# A helical minibinder against an Aha1-like domain

The target is a Bacteroidota protein containing an Activator of Hsp90 ATPase homologue 1/2-like C-terminal domain. The site is a largely hydrophobic stretch of β-strands, bordered by a glycine-containing loop and a proline-rich loop.

Target sequence: MRRVEVVMETSSSPGQVIAAFTDAEMLRDWWQVERTLIVKEPGGVYTLAWAINDTGFGYISTGIIKEYDPGGALVIDNFLYLNPARPFFGPMSLTVTAKQNASGGSVVYLCQDGYQQGEDWDWYYEAVKQAWPVAMQTLKTYLEQK

The binder has 83 residues in three helices, and starts as: GLTRKEVIREHFAYARRVVDALQEFAESLDSSAETRERAKAAFIEEVERFRAFAEENAGIGFSPSTIESVLGAWEAHLAALEN

The predicted pose of the binder on its target:
Amino acid sequence: MRRVEVVMETSSSPGQVIAAFTDAEMLRDWWQVERTLIVKEPGGVYTLAWAINDTGFGYISTGIIKEYDPGGALVIDNFLYLNPARPFFGPMSLTVTAKQNASGGSVVYLCQDGYQQGEDWDWYYEAVKQAWPVAMQTLKTYLEQK
Amino acid sequence: GLTRKEVIREHFAYARRVVDALQEFAESLDSSAETRERAKAAFIEEVERFRAFAEENAGIGFSPSTIESVLGAWEAHLAALEN
């Protein structure tokens, strides 16, 4: 059973880490998300869109929040990744947890799982395995410059 | 017939329309009951258009089980906003 996991430490608080995945302005600033629809509660919609243009092309991730704790947890189920050049990927789960460390910052754990079998899924797994560590480093830089 | 690449591109186009309608429905929740029901109906209509295209092209680019899972996710989105 394949999954992509990243562990990251930051001086930023657990609350700021969770906010970075749920606040539209932060998502735009560090992750270049152009459109968000997020209802921050269990059962709420979690939708992000990138690279939107007049022809309708872009990338979309969308799911349903299973767990939301603004102090340290976000779990999204029924998570789909939609790309105009690839088959749909999902349903998957995305987990982000942030726990306070001794210095007042956070140990952040991210996990994306639910990868299925097949050549397109093999490509997607390898792509995401490389992408999440880069994104998490970008997030760390963003949070620590605040 | 559509090629595999064309089916994938068209599925994304339908999915984008579903997501646009979802946004409109979510934004309508603070509006009148009439506006909310209209936006809900529009979302359901876009999901049905997605379903029809997916069923018509089953086995081209997407497995039936993948299509079923995506439709289930759209239904979960509807249920989330009906809360």
């Amino acid at each position: 059973m394949r999954r992509v996991e990243v562990v990251m430490e930051t001086s930023s608080s657990p609350g700021q880490v969770i906010a970075a995945f749920t606040d539209a302005e932060m998502l735009r600033d560090w992750w270049q998300v152009e459109r968000t629809l997020i209802v921050k509660e269990p059962g709420g919609v979690y939708t992000l869109a990138w690279a939107i243009n007049d022809t309708g092309f872009g990338y979309i991730s969308t799911g349903i929040i299973k767990e939301y704790d603004p102090g340290g947890a976000l779990v999204i189920d029924n998570f789909l990744y939609l790309n105009p050049a690839r088959p749909f990927f999902g349903p998957m789960s995305l987990t982000v947890t942030a726990k306070q460390n001794a210095s007042g910052g956070s140990v952040v754990y991210l996990c994306q799982d639910g990868y299925q079998q097949g050549e397109d899924w093999d490509w997607y797994y390898e792509a995401v395995k490389q992408a999440w560590p880069v994104a998490m480093q970008t997030l760390k830089t963003y949070l620590e410059q605040k | 017939g559509l090629t595999r690449k064309e089916v994938i591109r068209e599925h994304f186009a339908y999915a984008r329309r579903v997501v646009d309608a979802l946004q409109e429905f979510a934004e309508s929740l603070d509006s009148s009951a009439e506006t909310r029901e209209r936006a809900k109906a529009a979302f359901i209509e876009e999901v049905e258009r997605f379903r029809a295209f997916a069923e018509e092209n089953a086995g081209i680019g997407f497995s039936p089980s993948t299509i079923e899972s995506v439709l289930g996710a759209w239904e979960a989105h509807l249920a989330a906003l009906e809360n």

Nothing here has been measured; every structure and every effect is a prediction.

In the starting model, binder helix 1 runs from target D120, past the proline-rich loop around P87 and F88, to target F57, I60, R35 and L37. Helix 3 lies across target V45, T62, I64 and L80, and the binder loop preceding it meets target P87 and F88. Each variant makes one binder mutation in the running best, initially the starting design, and only improvements are carried forward.

## The contact faces of helices 1 and 3

For V70M, predicted affinity declines from the running best. Binder V70, in helix 3, rests against target L80 and F88. With methionine there, the binder cannot be placed reliably on the target, so there are no new contacts to inspect. A compact, branched side chain may fit this space better than a long, flexible one.

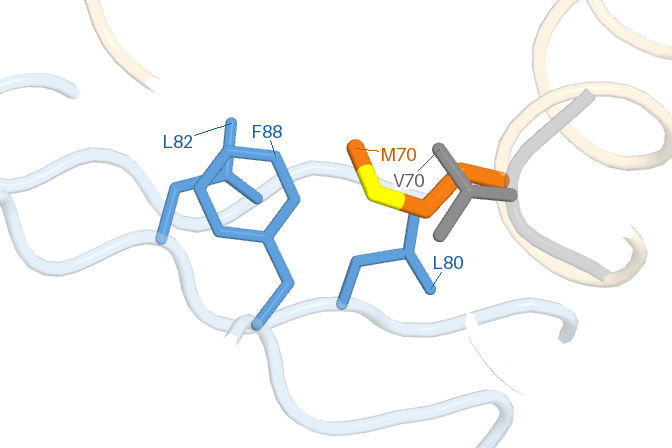
V70M near target L80, L82 and F88, with the old side chain in gray, the new one in orange and target residues in blue. Here and below, any dashes link polar atoms that lie close in one sampled model; the text follows the consensus of the predictions, so the two can differ.

The computed effect of R4N is unfavorable for binding. Binder R4, near the start of helix 1, forms a salt bridge with target D120, which the short, neutral asparagine cannot reproduce. This variant also yields no trustworthy model of the complex, however, so the decline cannot be pinned on the missing bridge.

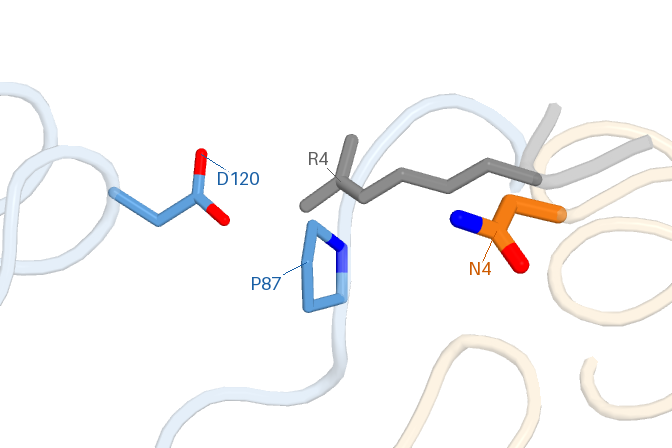
R4N with target P87 and D120.

Predicted binding strength for D20Q is lower than for the running best. Binder D20, in helix 1, pairs with target R35, whereas glutamine gives up the charge and only grazes target G56 and F57. Elsewhere, binder R16 gains a hydrogen bond to target T55, and target F88 trades contact with binder H11 for F12. The salt bridge seems to go without an adequate replacement.

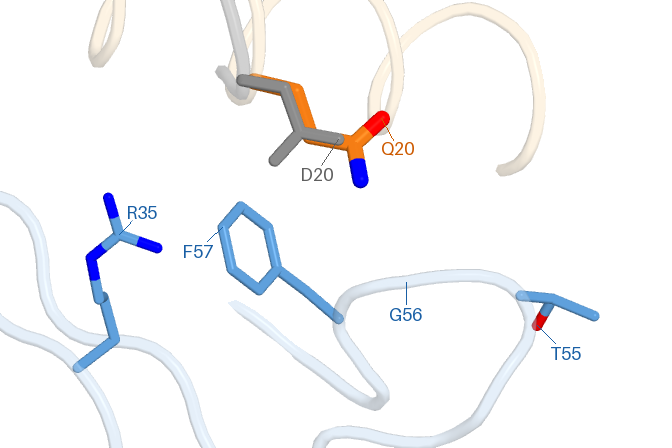
D20Q with target R35, T55, G56 and F57.

The A15E mutant is expected to bind less avidly than the running best. Binder A15 points from helix 1 at target F88, and glutamate reaches both F88 and L82. The added contact probably comes at a price, since it puts a larger, charged group against hydrophobic side chains.

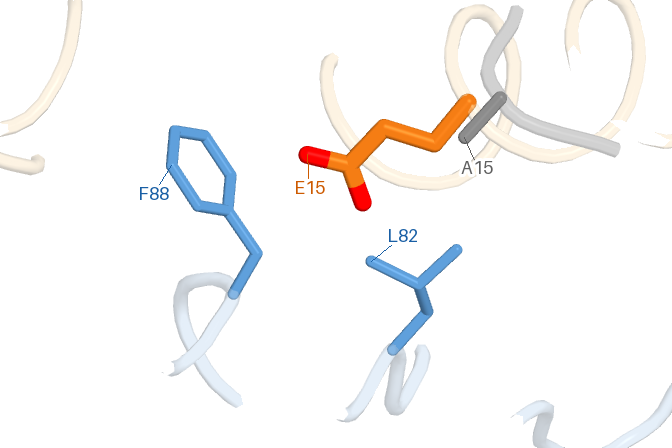
A15E with target L82 and F88.

## Around the target's proline-rich loop

For F62N, the predicted consequence for complex formation is a large gain. Binder F62, in the loop before helix 3, lies against target P87 and F88. Asparagine keeps both contacts and adds a hydrogen bond to the F88 backbone. Its amide probably satisfies a main-chain polar group that a phenyl ring can only cover. This variant becomes the running best.

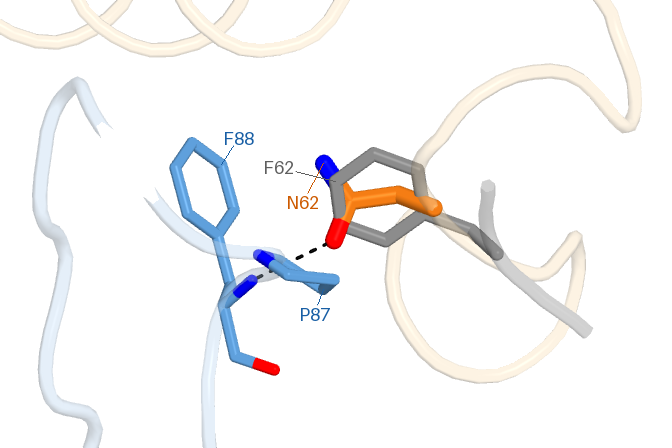
F62N with target P87 and F88.

With I8A, modelled affinity falls below that of the running best. Binder I8, in helix 1, leans on target R86 and P87, while alanine only just reaches target P84. The bridge from binder R4 to target D120 also disappears. Binder H77 and L81 gain contacts with target G63 and V45, respectively, but these apparently do not make up for the looser start of helix 1.

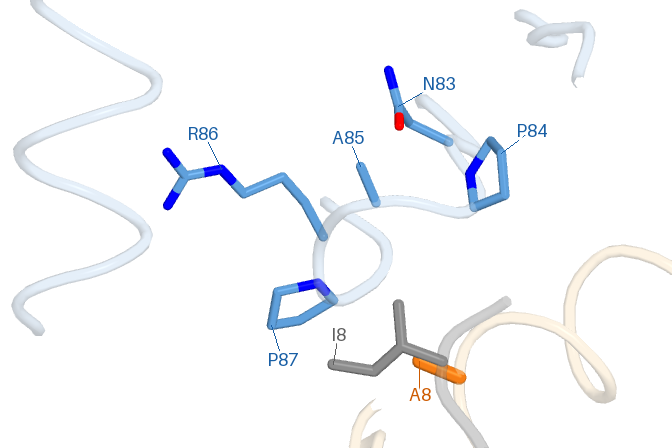
I8A beside the target loop from N83 to P87.

N62W is predicted to be strongly unfavorable for binding. Tryptophan still touches target P87 and F88, but the backbone hydrogen bond is gone. Contacts also shift along both helices: for example, target L37 exchanges binder L22 for Q23, and binder A76 leaves target I64. The indole may disturb the binder's seating as well as costing the bond.

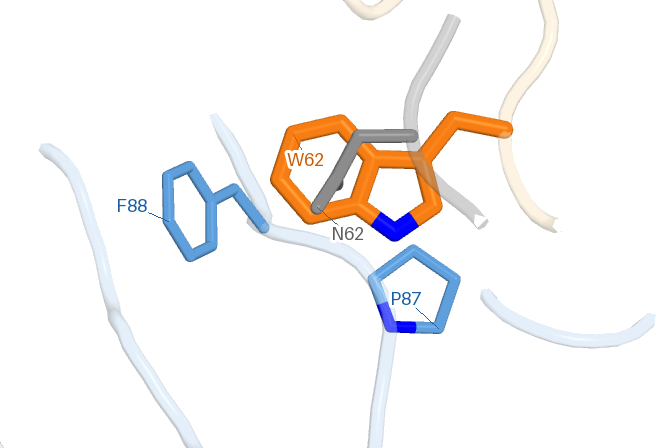
N62W with target P87 and F88.

Computed binding strength for N62M is lower than for the running best. Methionine keeps contact with target F88 but loses both target P87 and the hydrogen bond, while binder A15 settles against F88. A flexible hydrophobic chain appears to be no substitute for the amide.

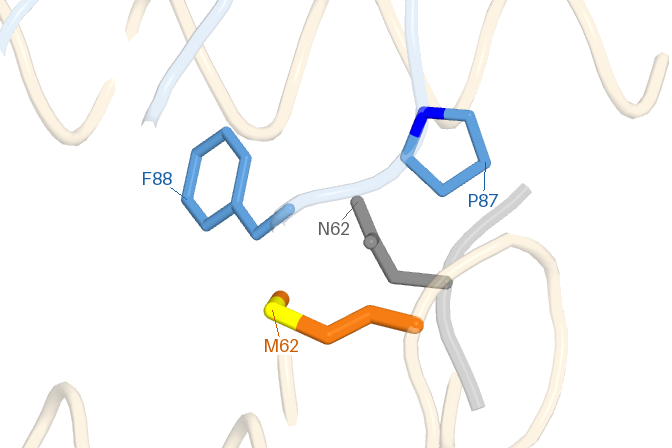
N62M with target P87 and F88.

The N62Y mutant is predicted to bind far less avidly than the running best. Tyrosine covers target P87 and F88 without bonding to the backbone, presumably because its hydroxyl sits too far out. Binder F12 loses target Y59, and binder T66 loses target F88. New contacts elsewhere, including a hydrogen bond from binder R16 to the target G56 backbone, do not rescue it.

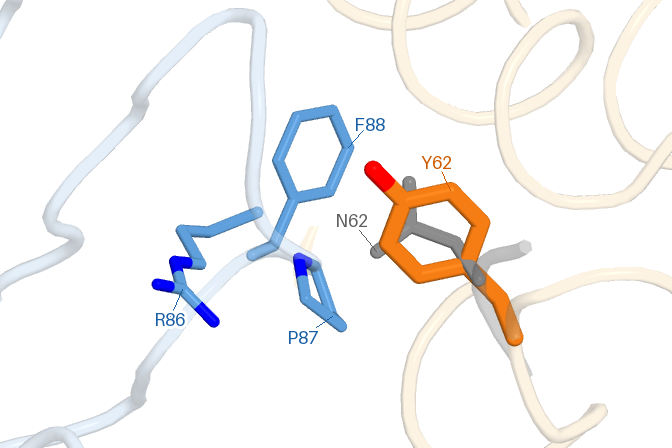
N62Y with target R86, P87 and F88.

For A15L, the modelled consequence is a large loss in complex formation. In the running best, binder A15 only brushes target L82 and F88. Leucine engages both, but binder F12 loses target G58 and Y59, and binder V19 loses target I60. Taken with A15E, this suggests a size limit: even a hydrophobic side chain may prop helix 1 away from the strands.

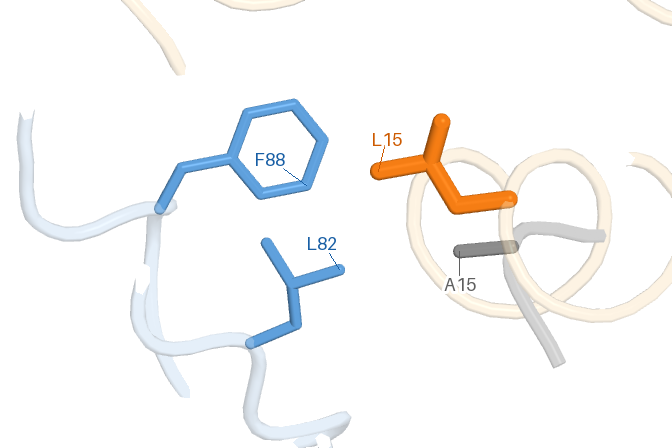
A15L with target L82 and F88.

Predicted affinity for N62L drops far below that of the running best. Leucine is close to asparagine in size and branching, and it keeps the contacts with target P87 and F88. Only the hydrogen bond disappears, which makes this the cleanest evidence that the polar amide, more than small size, is what suits binder position 62.

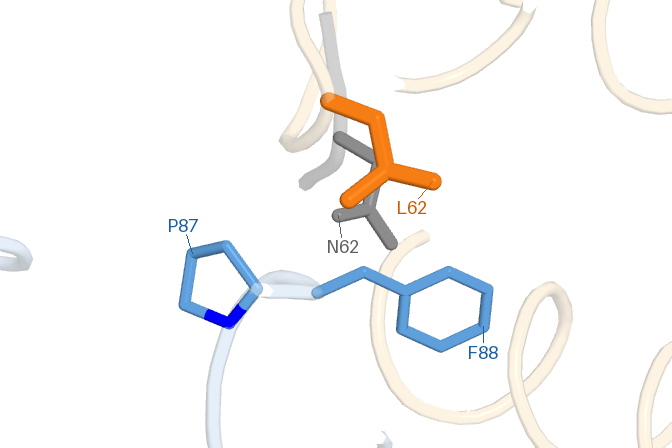
N62L with target P87 and F88.

## Across the target's strands

The computed effect of D20L is roughly neutral for binding. The salt bridge to target R35 gives way to hydrophobic contact with target F57, and binder Q23 now hydrogen-bonds to R35. Binder A15 and H77 also pick up target F88 and G63, respectively. These gains may repay the lost bridge in a way that those of D20Q do not. The running best keeps D20.

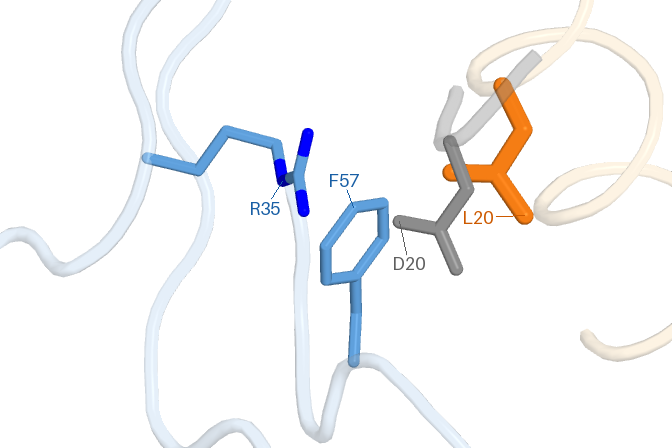
D20L with target R35 and F57.

Predicted binding strength for A73V is higher than for the running best. Binder A73, in helix 3, scarcely reaches target L80, whereas valine meets target G63, I64, N78 and L80. Its two extra methyl groups seem to fill a gap above the strands without displacing other contacts. A73V joins F62N in the running best.

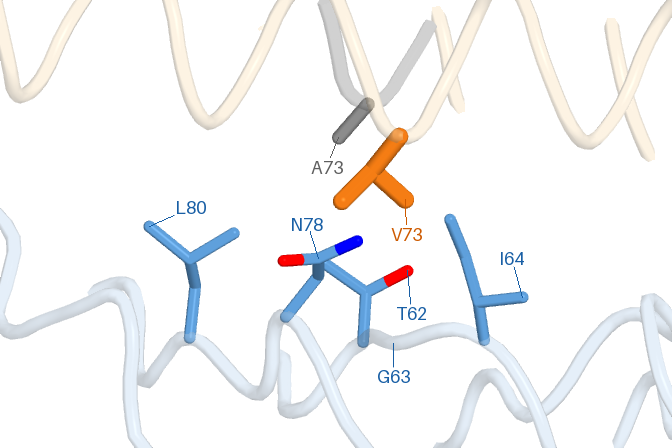
A73V with target T62, G63, I64, N78 and L80.

The G72P mutant is expected to bind less avidly than the running best. Binder G72 makes only glancing contact with target I64, and proline makes no consistent contact at all. So small a change at the interface explains little. More likely proline, which lacks a backbone NH, distorts helix 3 right beside V73.

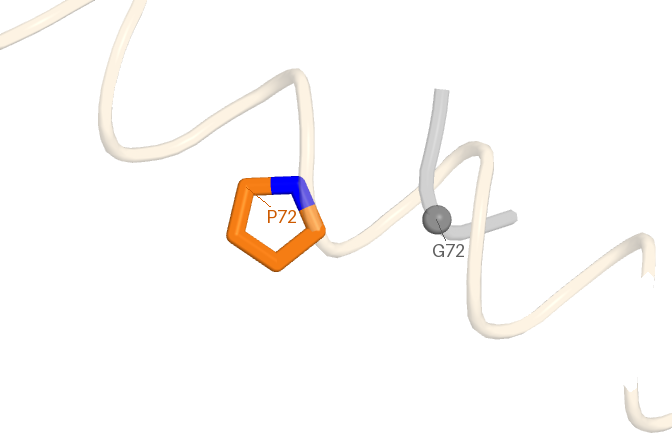
G72P in the binder, with no target residue close enough to be drawn.

## The loops and rim of the site

For R9A, the predicted consequence for complex formation is essentially nil. Although binder R9, in helix 1, contacts target F57 in the starting model, in the running best it only skims target P84. Alanine does the same, so the long, charged side chain seems to contribute little here. The mutation is not kept.

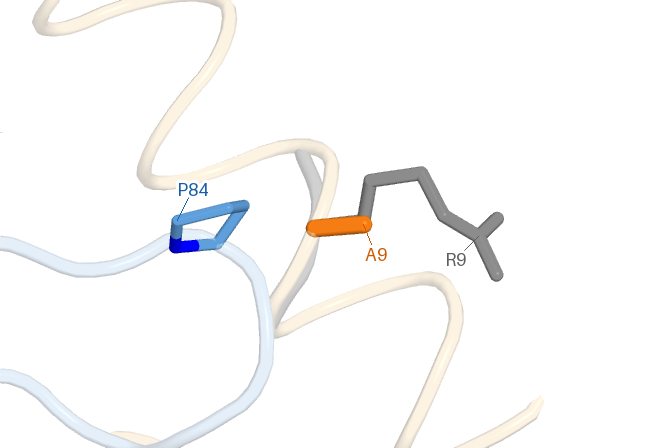
R9A with target P84.

With R16N, predicted affinity improves on the running best. Binder R16 stretches from helix 1 along target T55, G56 and F57, bonding to the T55 backbone. Asparagine stays against G56 and F57 and bonds to the F57 backbone instead, while binder F12 gains target F88. A short side chain may give up less freedom than arginine when it forms such a bond. R16N is carried forward.

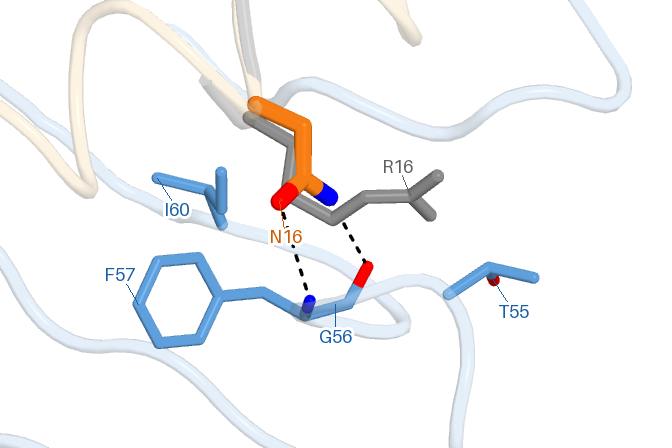
R16N with target T55, G56, F57 and I60.

R4V is computed to be about neutral for binding, and is not kept. The salt bridge to target D120 is lost, and valine finds no lasting partner on the target. The bridge therefore looks dispensable in this design. The decline with R4N might reflect asparagine's poor fit to a helix or the different background in which it is tested; the contacts do not settle it.

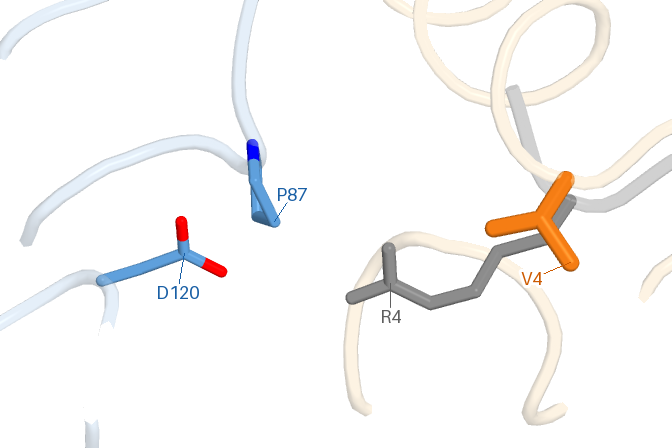
R4V with target P87 and D120.

Modelled binding strength for S69F is about level with the running best. Binder S69, in helix 3, touches target P91, and phenylalanine extends this to target N78 and L80. Other contacts appear, including the salt bridge from binder D20 to target R35, but binder V73 loses target G63 and N78. The ring may compete with V73 for the same surface, so that gains and losses cancel. Serine stays.

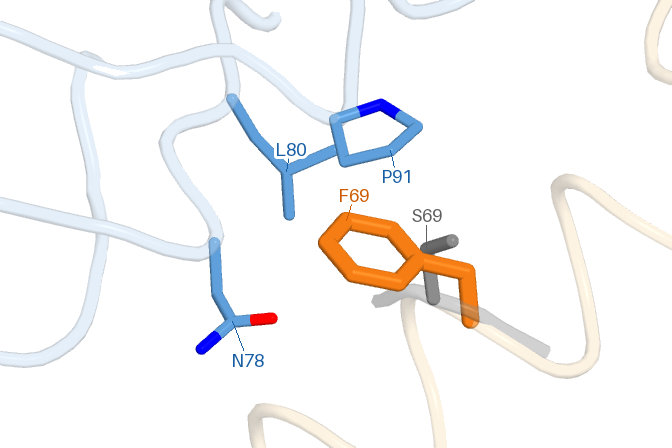
S69F with target N78, L80 and P91.

## The interface as a whole

The best design overall is R16N/F62N/A73V, which is predicted to bind far better than the start and has a confidently modelled interface.

Final sequence: GLTRKEVIREHFAYANRVVDALQEFAESLDSSAETRERAKAAFIEEVERFRAFAEENAGIGNSPSTIESVLGVWEAHLAALEN

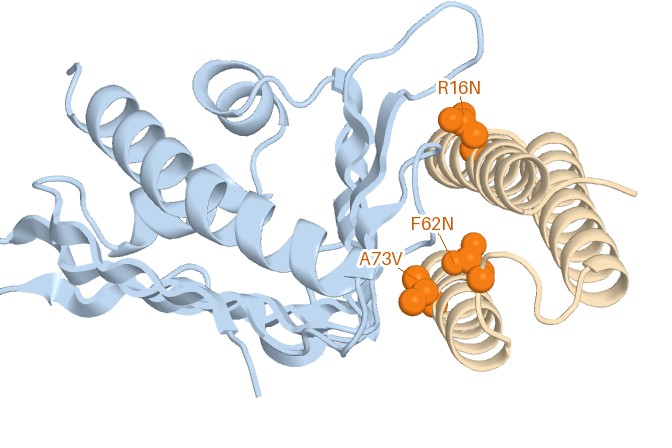
The whole final complex, with the target in pale blue, the binder in pale orange and the R16N/F62N/A73V side chains as orange spheres.

The predictions favor a binder that covers the target's strands with closely fitting hydrophobic side chains and offers short amides to the backbone of the flanking loops. On helix 1, binder F12 spans target F57 to I60, L82 to P84 and F88, although no variant tests it. Binder I8 rests on target R86 and P87, where its bulk is preferred to alanine. On helix 3, valine is favored over alanine at position 73, against target G63, I64 and N78, and over methionine at position 70.

The favored polar contacts come from binder N62, bonded to the target F88 backbone, and binder N16, bonded to the target F57 backbone. The case is strongest at position 62, where every aromatic or aliphatic alternative tried does worse. Charged side chains seem less essential: binder R9 can become alanine, R4 valine and D20 leucine with little predicted change, although R4N and D20Q are disfavored in the starting design.

The predictions argue against anything large at binder position 15, whether charged or hydrophobic, and against proline within helix 3. They favor added bulk where it fills a gap and leaves the neighboring contacts in place.